Changing a helical minibinder against an AsnC/Lrp ligand binding domain

The surface covered by the binder consisted of a largely nonpolar strand and loop, an adjoining helix with charged side chains, and an acidic edge. It belongs to an AsnC/Lrp transcription regulator ligand binding domain-containing protein from Thermococci.

Target sequence: MPLGIYILKTVPGKEKEVQKKLLEEFEFDEAYVVTGQFDIIAKIFVPLTRRGFEELKERIAELEGVKEVKYLEAIV

Starting binder, 73 residues: SPEASRRILERAERIIEAAAGSRRELERLLNANNRAFEELVRRYPGSPFMAAADRVFFAIYVMIKRALRRLSQ

Predicted starting complex, target first:
């Protein structure tokens, strides 16, 4: 099953709110608040096309508190 | 089309609601939705309608996963 990996930058102090939306609004399988260049790393197992994962990225970018989102395609 | 997508989602919503009390039925629906979409992608690679298909299947995926999460609460 396809795996989507997303990394996010959030508005400072909005990390937990954005994490909750990923888990509950988008039903992500995993979402972690992290340190470093990005604030959240999240994983979703869903049979989307690459276009579908890009569209999901755009929907995530529209969430309040999200400053940036990147979609990382898993390569084995 | 947008109207076809809405009709599909409305039907899916009713089916999922009818199964909302059964983890086994919700898991069956989740697997069926995933397999149906995987077959569609394999059969029609690169089709222009796949953007709508992605949206429809993801919306159904979320409905089922949400129902499963609520059942666990």
């Amino acid at each position: 099953m396809p795996l989507g990996i997303y990394i996010l930058k959030t508005v400072p102090g909005k990390e937990k709110e954005v994490q909750k939306k990923l888990l509950e609004e988008f039903e992500f399988d995993e979402a972690y608040v992290v340190t470093g260049q990005f604030d959240i790393i999240a994983k979703i197992f869903v049979p989307l096309t690459r276009r579908g994962f890009e569209e999901l990225k755009e929907r995530i970018a529209e969430l309040e508190g999200v400053k940036e989102v990147k979609y990382l395609e898993a390569i084995v | 089309s947008p109207e076809a997508s809405r009709r599909i989602l409305e039907r899916a919503e009713r089916i999922i609601e009818a199964a909302a009390g059964s983890r086994r039925e919700l898991e069956r629906l989740l697997n069926a939705n995933n397999r149906a979409f995987e077959e569609l992608v394999r059969r029609y690679p690169g089709s222009p309608f796949m953007a709508a298909a992605d949206r429809v299947f993801f919306a159904i995926y979320v409905m089922i996963k949400r129902a499963l999460r609520r059942l666990s609460q």

All structures and binding outcomes here were computed, and none was measured. The binder's second helix lay against the target's loop at Pro47 to Thr49, while its third helix spanned the patch from target Arg51 to the acidic Glu24, Glu27 and Asp29. Each mutant was made from the best design so far and compared with it.

M50S, in the third helix, ranked lower than the starting design. Binder Met50 had only grazed target Thr49, yet with serine the complex could not be modelled reliably. So faint a contact does not explain the result.

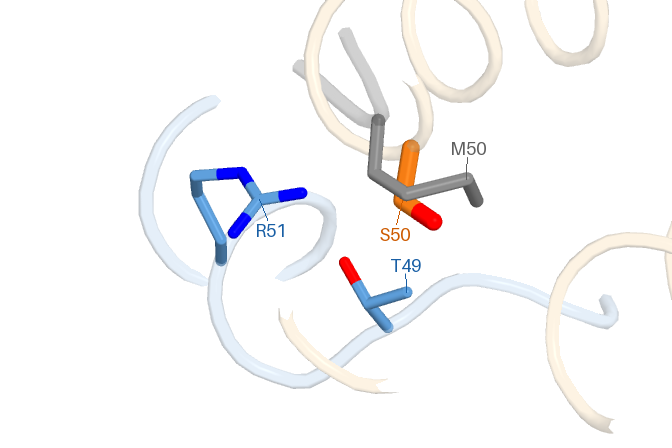
M50S near target Thr49 and Arg51, with the old side chain in gray, the new one in orange and target residues in blue. Each close-up shows one of several predicted models, with close polar atoms joined by dashes; the text counts only contacts that most of the models share.

V62M was predicted to bind more weakly. Binder Val62 sat at the fringe of target Glu25, Phe26 and Glu27, and methionine left the binder's placement uncertain. The longer side chain may have lacked room.

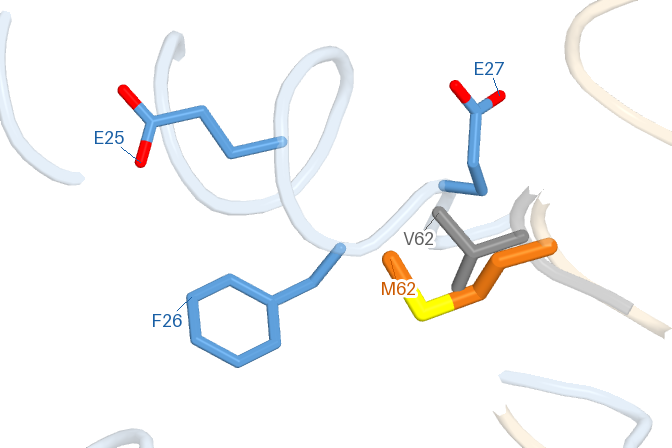
V62M beside target Glu25, Phe26 and Glu27.

Y61F ranked far higher and became the best design so far. Binder Tyr61 had hydrogen bonded to the backbone of target Phe45 and rested against Val46. Phenylalanine gave up the bond but kept the Val46 contact, suggesting that a plain ring suits this nonpolar spot better than a hydroxyl that must shed water. Elsewhere, binder Val62 met target Phe26 and binder Asp54 gained a salt bridge to target Arg51.

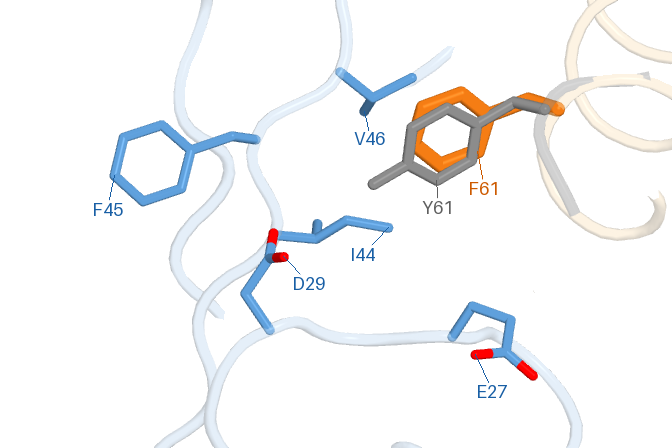
Y61F among target Glu27, Asp29, Ile44, Phe45 and Val46.

R55E was far inferior by the score. Binder Arg55 had formed a salt bridge with target Glu55, despite lying near the like charge of target Arg59. Glutamate held no lasting contact, and binder Asp54 lost its bridge to target Arg51. Turning an attractive pair into two acids probably outweighed any relief near Arg59.

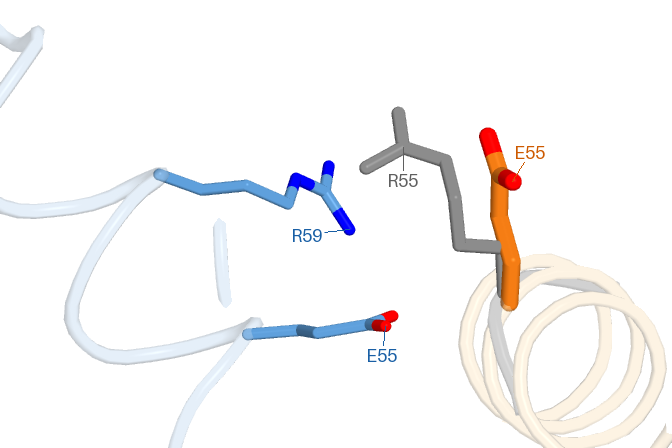
R55E with target Glu55 and Arg59.

E38V, in the second helix, ranked much lower. Binder Glu38 had leaned on target Pro47, which the shorter valine scarcely reached, and binder Phe57 lost contact with target Val46. Reach may matter here, and valine is also a poor helix former.

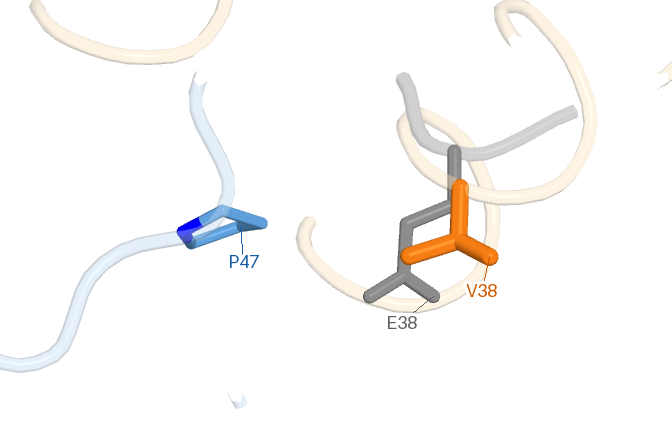
E38V next to target Pro47.

R66K/R69K was predicted to bind far more weakly, although both changes kept a positive charge. Binder Lys66 made closer contact with target Glu25 and Glu27 than Arg66 had. Binder Lys69 kept the salt bridge to Glu27 but lost the contact Arg69 had with target Glu24. Charge alone seemed insufficient, though the effects of the two changes could not be separated.

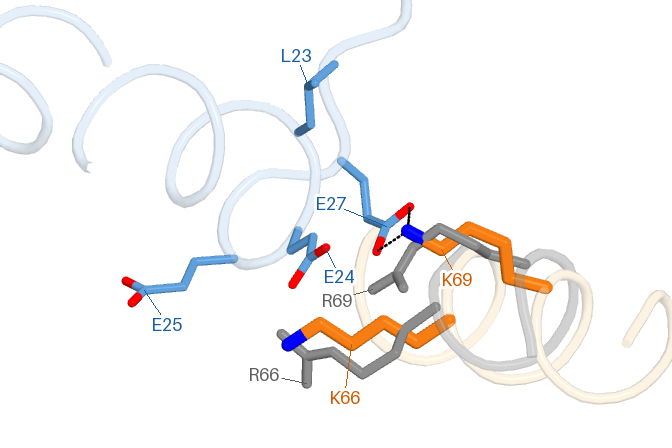
R66K/R69K facing target Leu23, Glu24, Glu25 and Glu27.

F57H was superior by the score and was carried forward along with Y61F. Binder Phe57 had lain across target Val46, Pro47 and Leu48. Histidine touched only Pro47 of these, but added a hydrogen bond to its backbone. Binder Asp54 also bonded to the backbone of target Thr49, while losing its bridge to Arg51. A ring that can satisfy an exposed backbone group appeared to suit this loop.

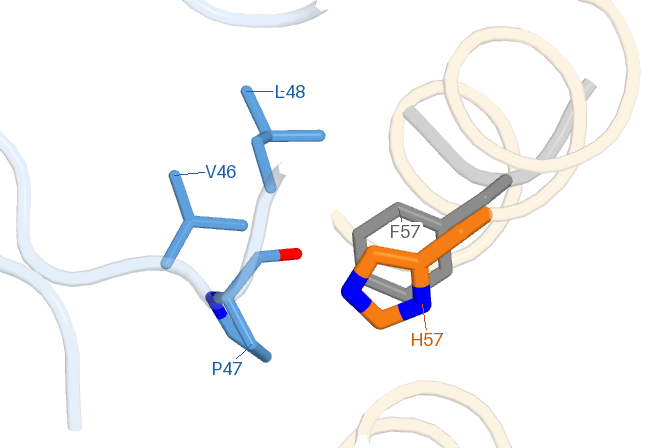
F57H against target Val46, Pro47 and Leu48.

V41W ranked far lower. Binder Val41 was by now only brushing target Thr49, whereas tryptophan pressed against both Leu48 and Thr49. Meanwhile, binder Phe58 lost contact with target Arg59. The bulky ring may have disturbed the seating of the helices, a reminder that added contact need not improve a design.

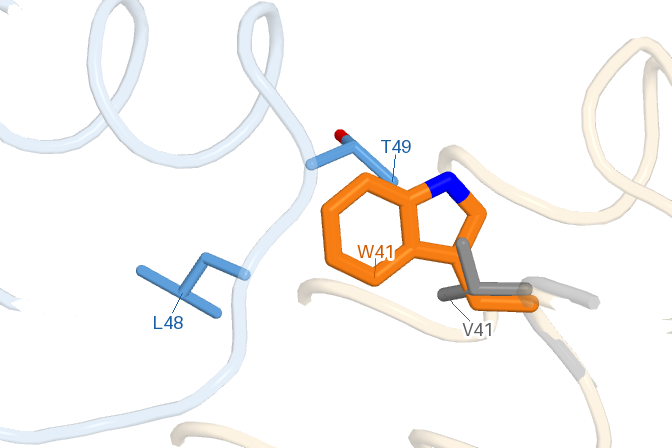
V41W beside target Leu48 and Thr49.

R55W/F61M was much inferior by the score. Binder Trp55 exchanged the salt bridge to target Glu55 for contact with Leu56 and Arg59. Binder Met61 still reached target Val46 but no longer Ile44, which Phe61 had also covered. Either loss could have contributed, and the first echoed the bridge lost in R55E.

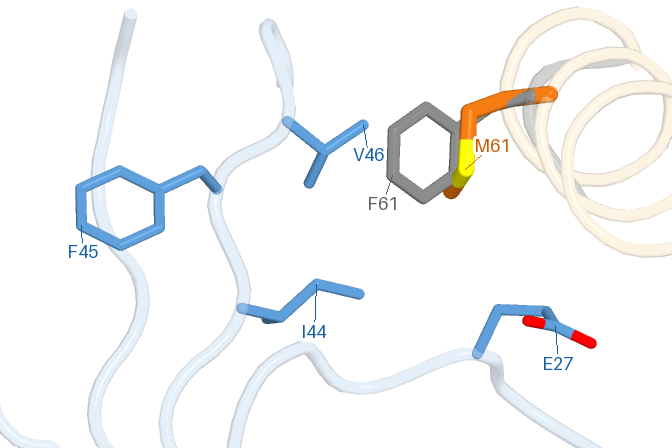
F61M with target Glu27, Ile44, Phe45 and Val46.

F58L/R69M was predicted to bind much more weakly. Binder Phe58 had nestled among target Phe26, Ile44, Val46, Leu48, Leu56 and Arg59. Binder Arg69 had hydrogen bonded to the backbone of target Glu24 and formed a salt bridge with Glu27. With both replaced, no dependable binding arrangement emerged, and this mutant alone could not show which change was responsible.

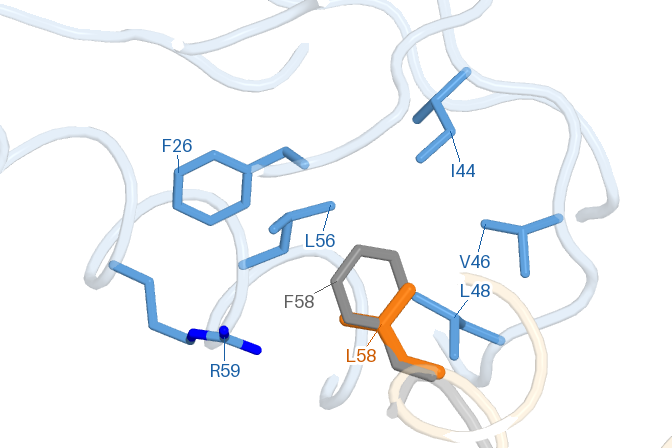
F58L, from the double mutant, among target Phe26, Ile44, Val46, Leu48, Leu56 and Arg59.

F58L by itself ranked about level with the best design so far and was not kept. Leucine only skimmed target Val46, Leu48, Leu56 and Arg59, while binder Arg66 gained a hydrogen bond to the backbone of target Glu25. The pocket apparently tolerated a smaller nonpolar residue, which pointed to R69M as the likelier cause of the double mutant's decline.

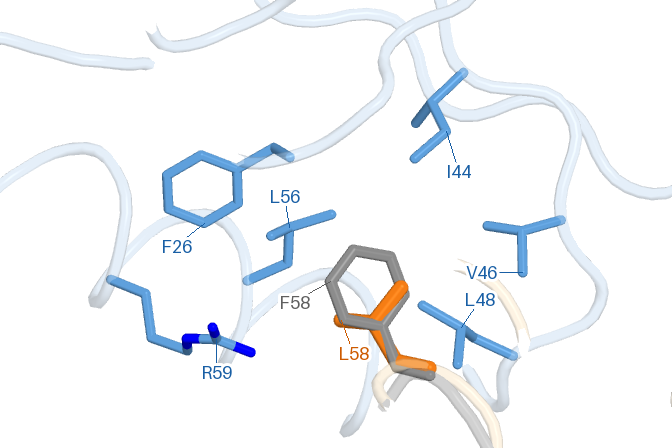
F58L alone, surrounded by target Phe26, Ile44, Val46, Leu48, Leu56 and Arg59.

R69I ranked much lower. Isoleucine can supply neither the hydrogen bond that binder Arg69 made to target Glu24 nor its salt bridge to Glu27, and the model no longer placed the binder with confidence. This acidic edge seemed to need a long, charged partner.

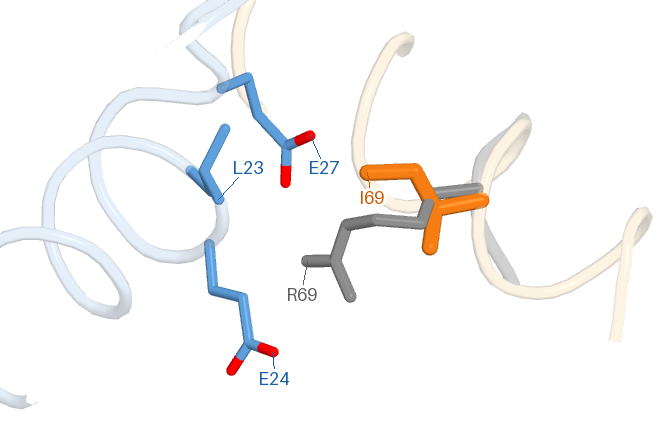
R69I, superimposed on the earlier design's pose, near target Leu23, Glu24 and Glu27.

For K65V, predicted binding was far weaker. Binder Lys65 had run alongside target Glu27 and ended in a salt bridge with Asp29. Valine lacks both the length and the charge to do this, and the modelled complex was unreliable.

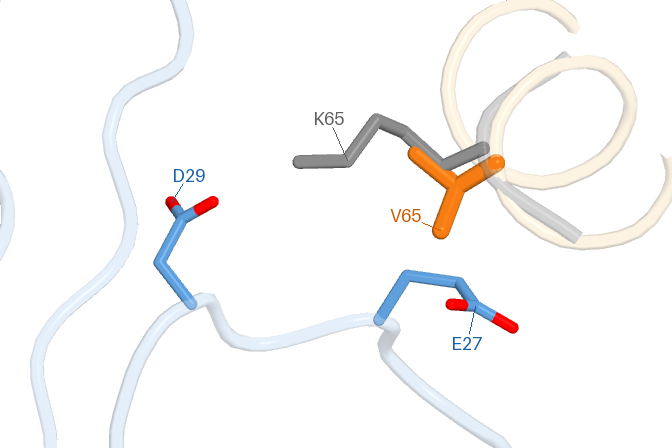
K65V, overlaid on the earlier design's pose, with target Glu27 and Asp29.

K65G was also far inferior by the score, again with no trustworthy placement. Glycine may destabilize the helix, but the similar result with valine suggested a shared cause: the loss of the lysine's contacts with target Glu27 and Asp29.

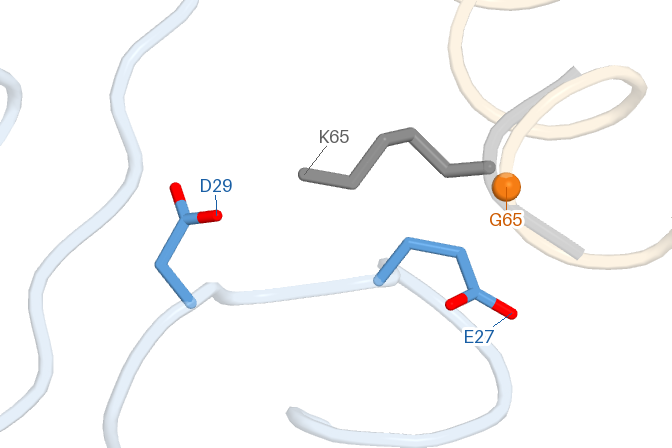
K65G, overlaid on the earlier design's pose, beside target Glu27 and Asp29.

E38M/D54E ranked higher and became the best design so far. Binder Met38 kept the contact with target Pro47 that valine had nearly lost. Binder Glu54 preserved the aspartate's hydrogen bonds to target Thr49 and the Gly52 backbone, and added a salt bridge to Arg51. The longer acid may serve both sites at once, while methionine offers proline a nonpolar surface. Neither change was tested alone, so the gain belongs to the pair.

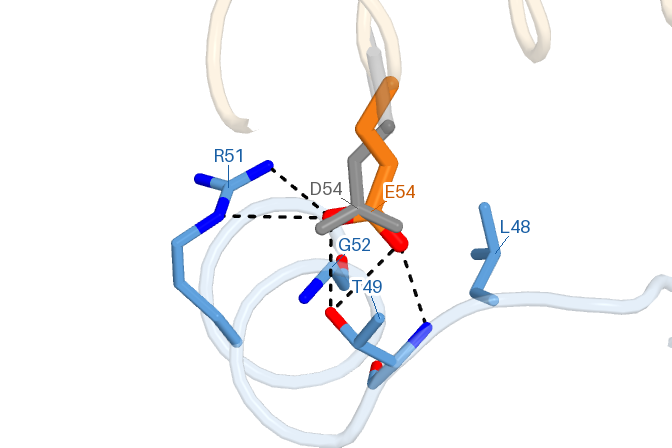
D54E with target Leu48, Thr49, Arg51 and Gly52.

R69M was predicted to bind far more weakly. Methionine only grazed target Glu27, losing the arginine's salt bridge there and its contact with Glu24. A new hydrogen bond from binder Arg66 to the backbone of target Glu25 evidently did not compensate. Length without charge appeared inadequate, in agreement with the result for F58L/R69M.

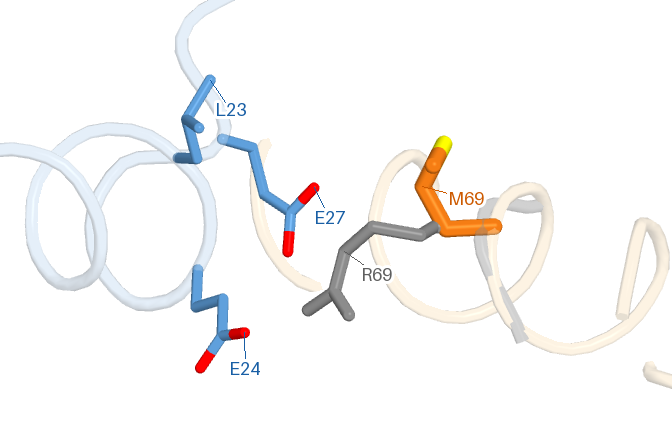
R69M near target Leu23, Glu24 and Glu27.

The best design overall carried E38M/D54E/F57H/Y61F. It ranked far higher than the starting design, and its interface was predicted with confidence.

Final binder: SPEASRRILERAERIIEAAAGSRRELERLLNANNRAFMELVRRYPGSPFMAAAERVHFAIFVMIKRALRRLSQ

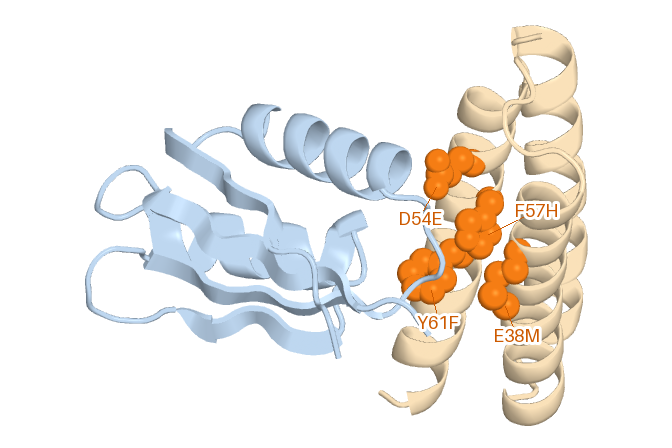
The final complex, with the target in pale blue, the binder in pale orange and the side chains that differ from the start as orange spheres.

For this target, the predictions favor a nonpolar center with polar partners around it. In the center, binder position 61 did best with phenylalanine against target Ile44 and Val46, while position 58 accepted phenylalanine or leucine in the neighboring pocket. Along the target's loop, they favor histidine at binder position 57 to bond with the Pro47 backbone. They also favor the pairing of binder Met38, against target Pro47, with binder Glu54, which reaches target Thr49, Gly52 and Arg51.

The target's acids call for long, positive side chains: binder Arg55 for target Glu55, binder Lys65 for target Asp29, and binder Arg69 for target Glu24 and Glu27, with Arg66 alongside. The predictions argue against removing or reversing the charges at binder positions 55, 65 and 69, and against replacing Arg66 and Arg69 together with lysine. They also disfavor valine at 38, tryptophan at 41, serine at 50 and methionine at 62, so even binder positions that touch the target lightly should not be assumed free to change.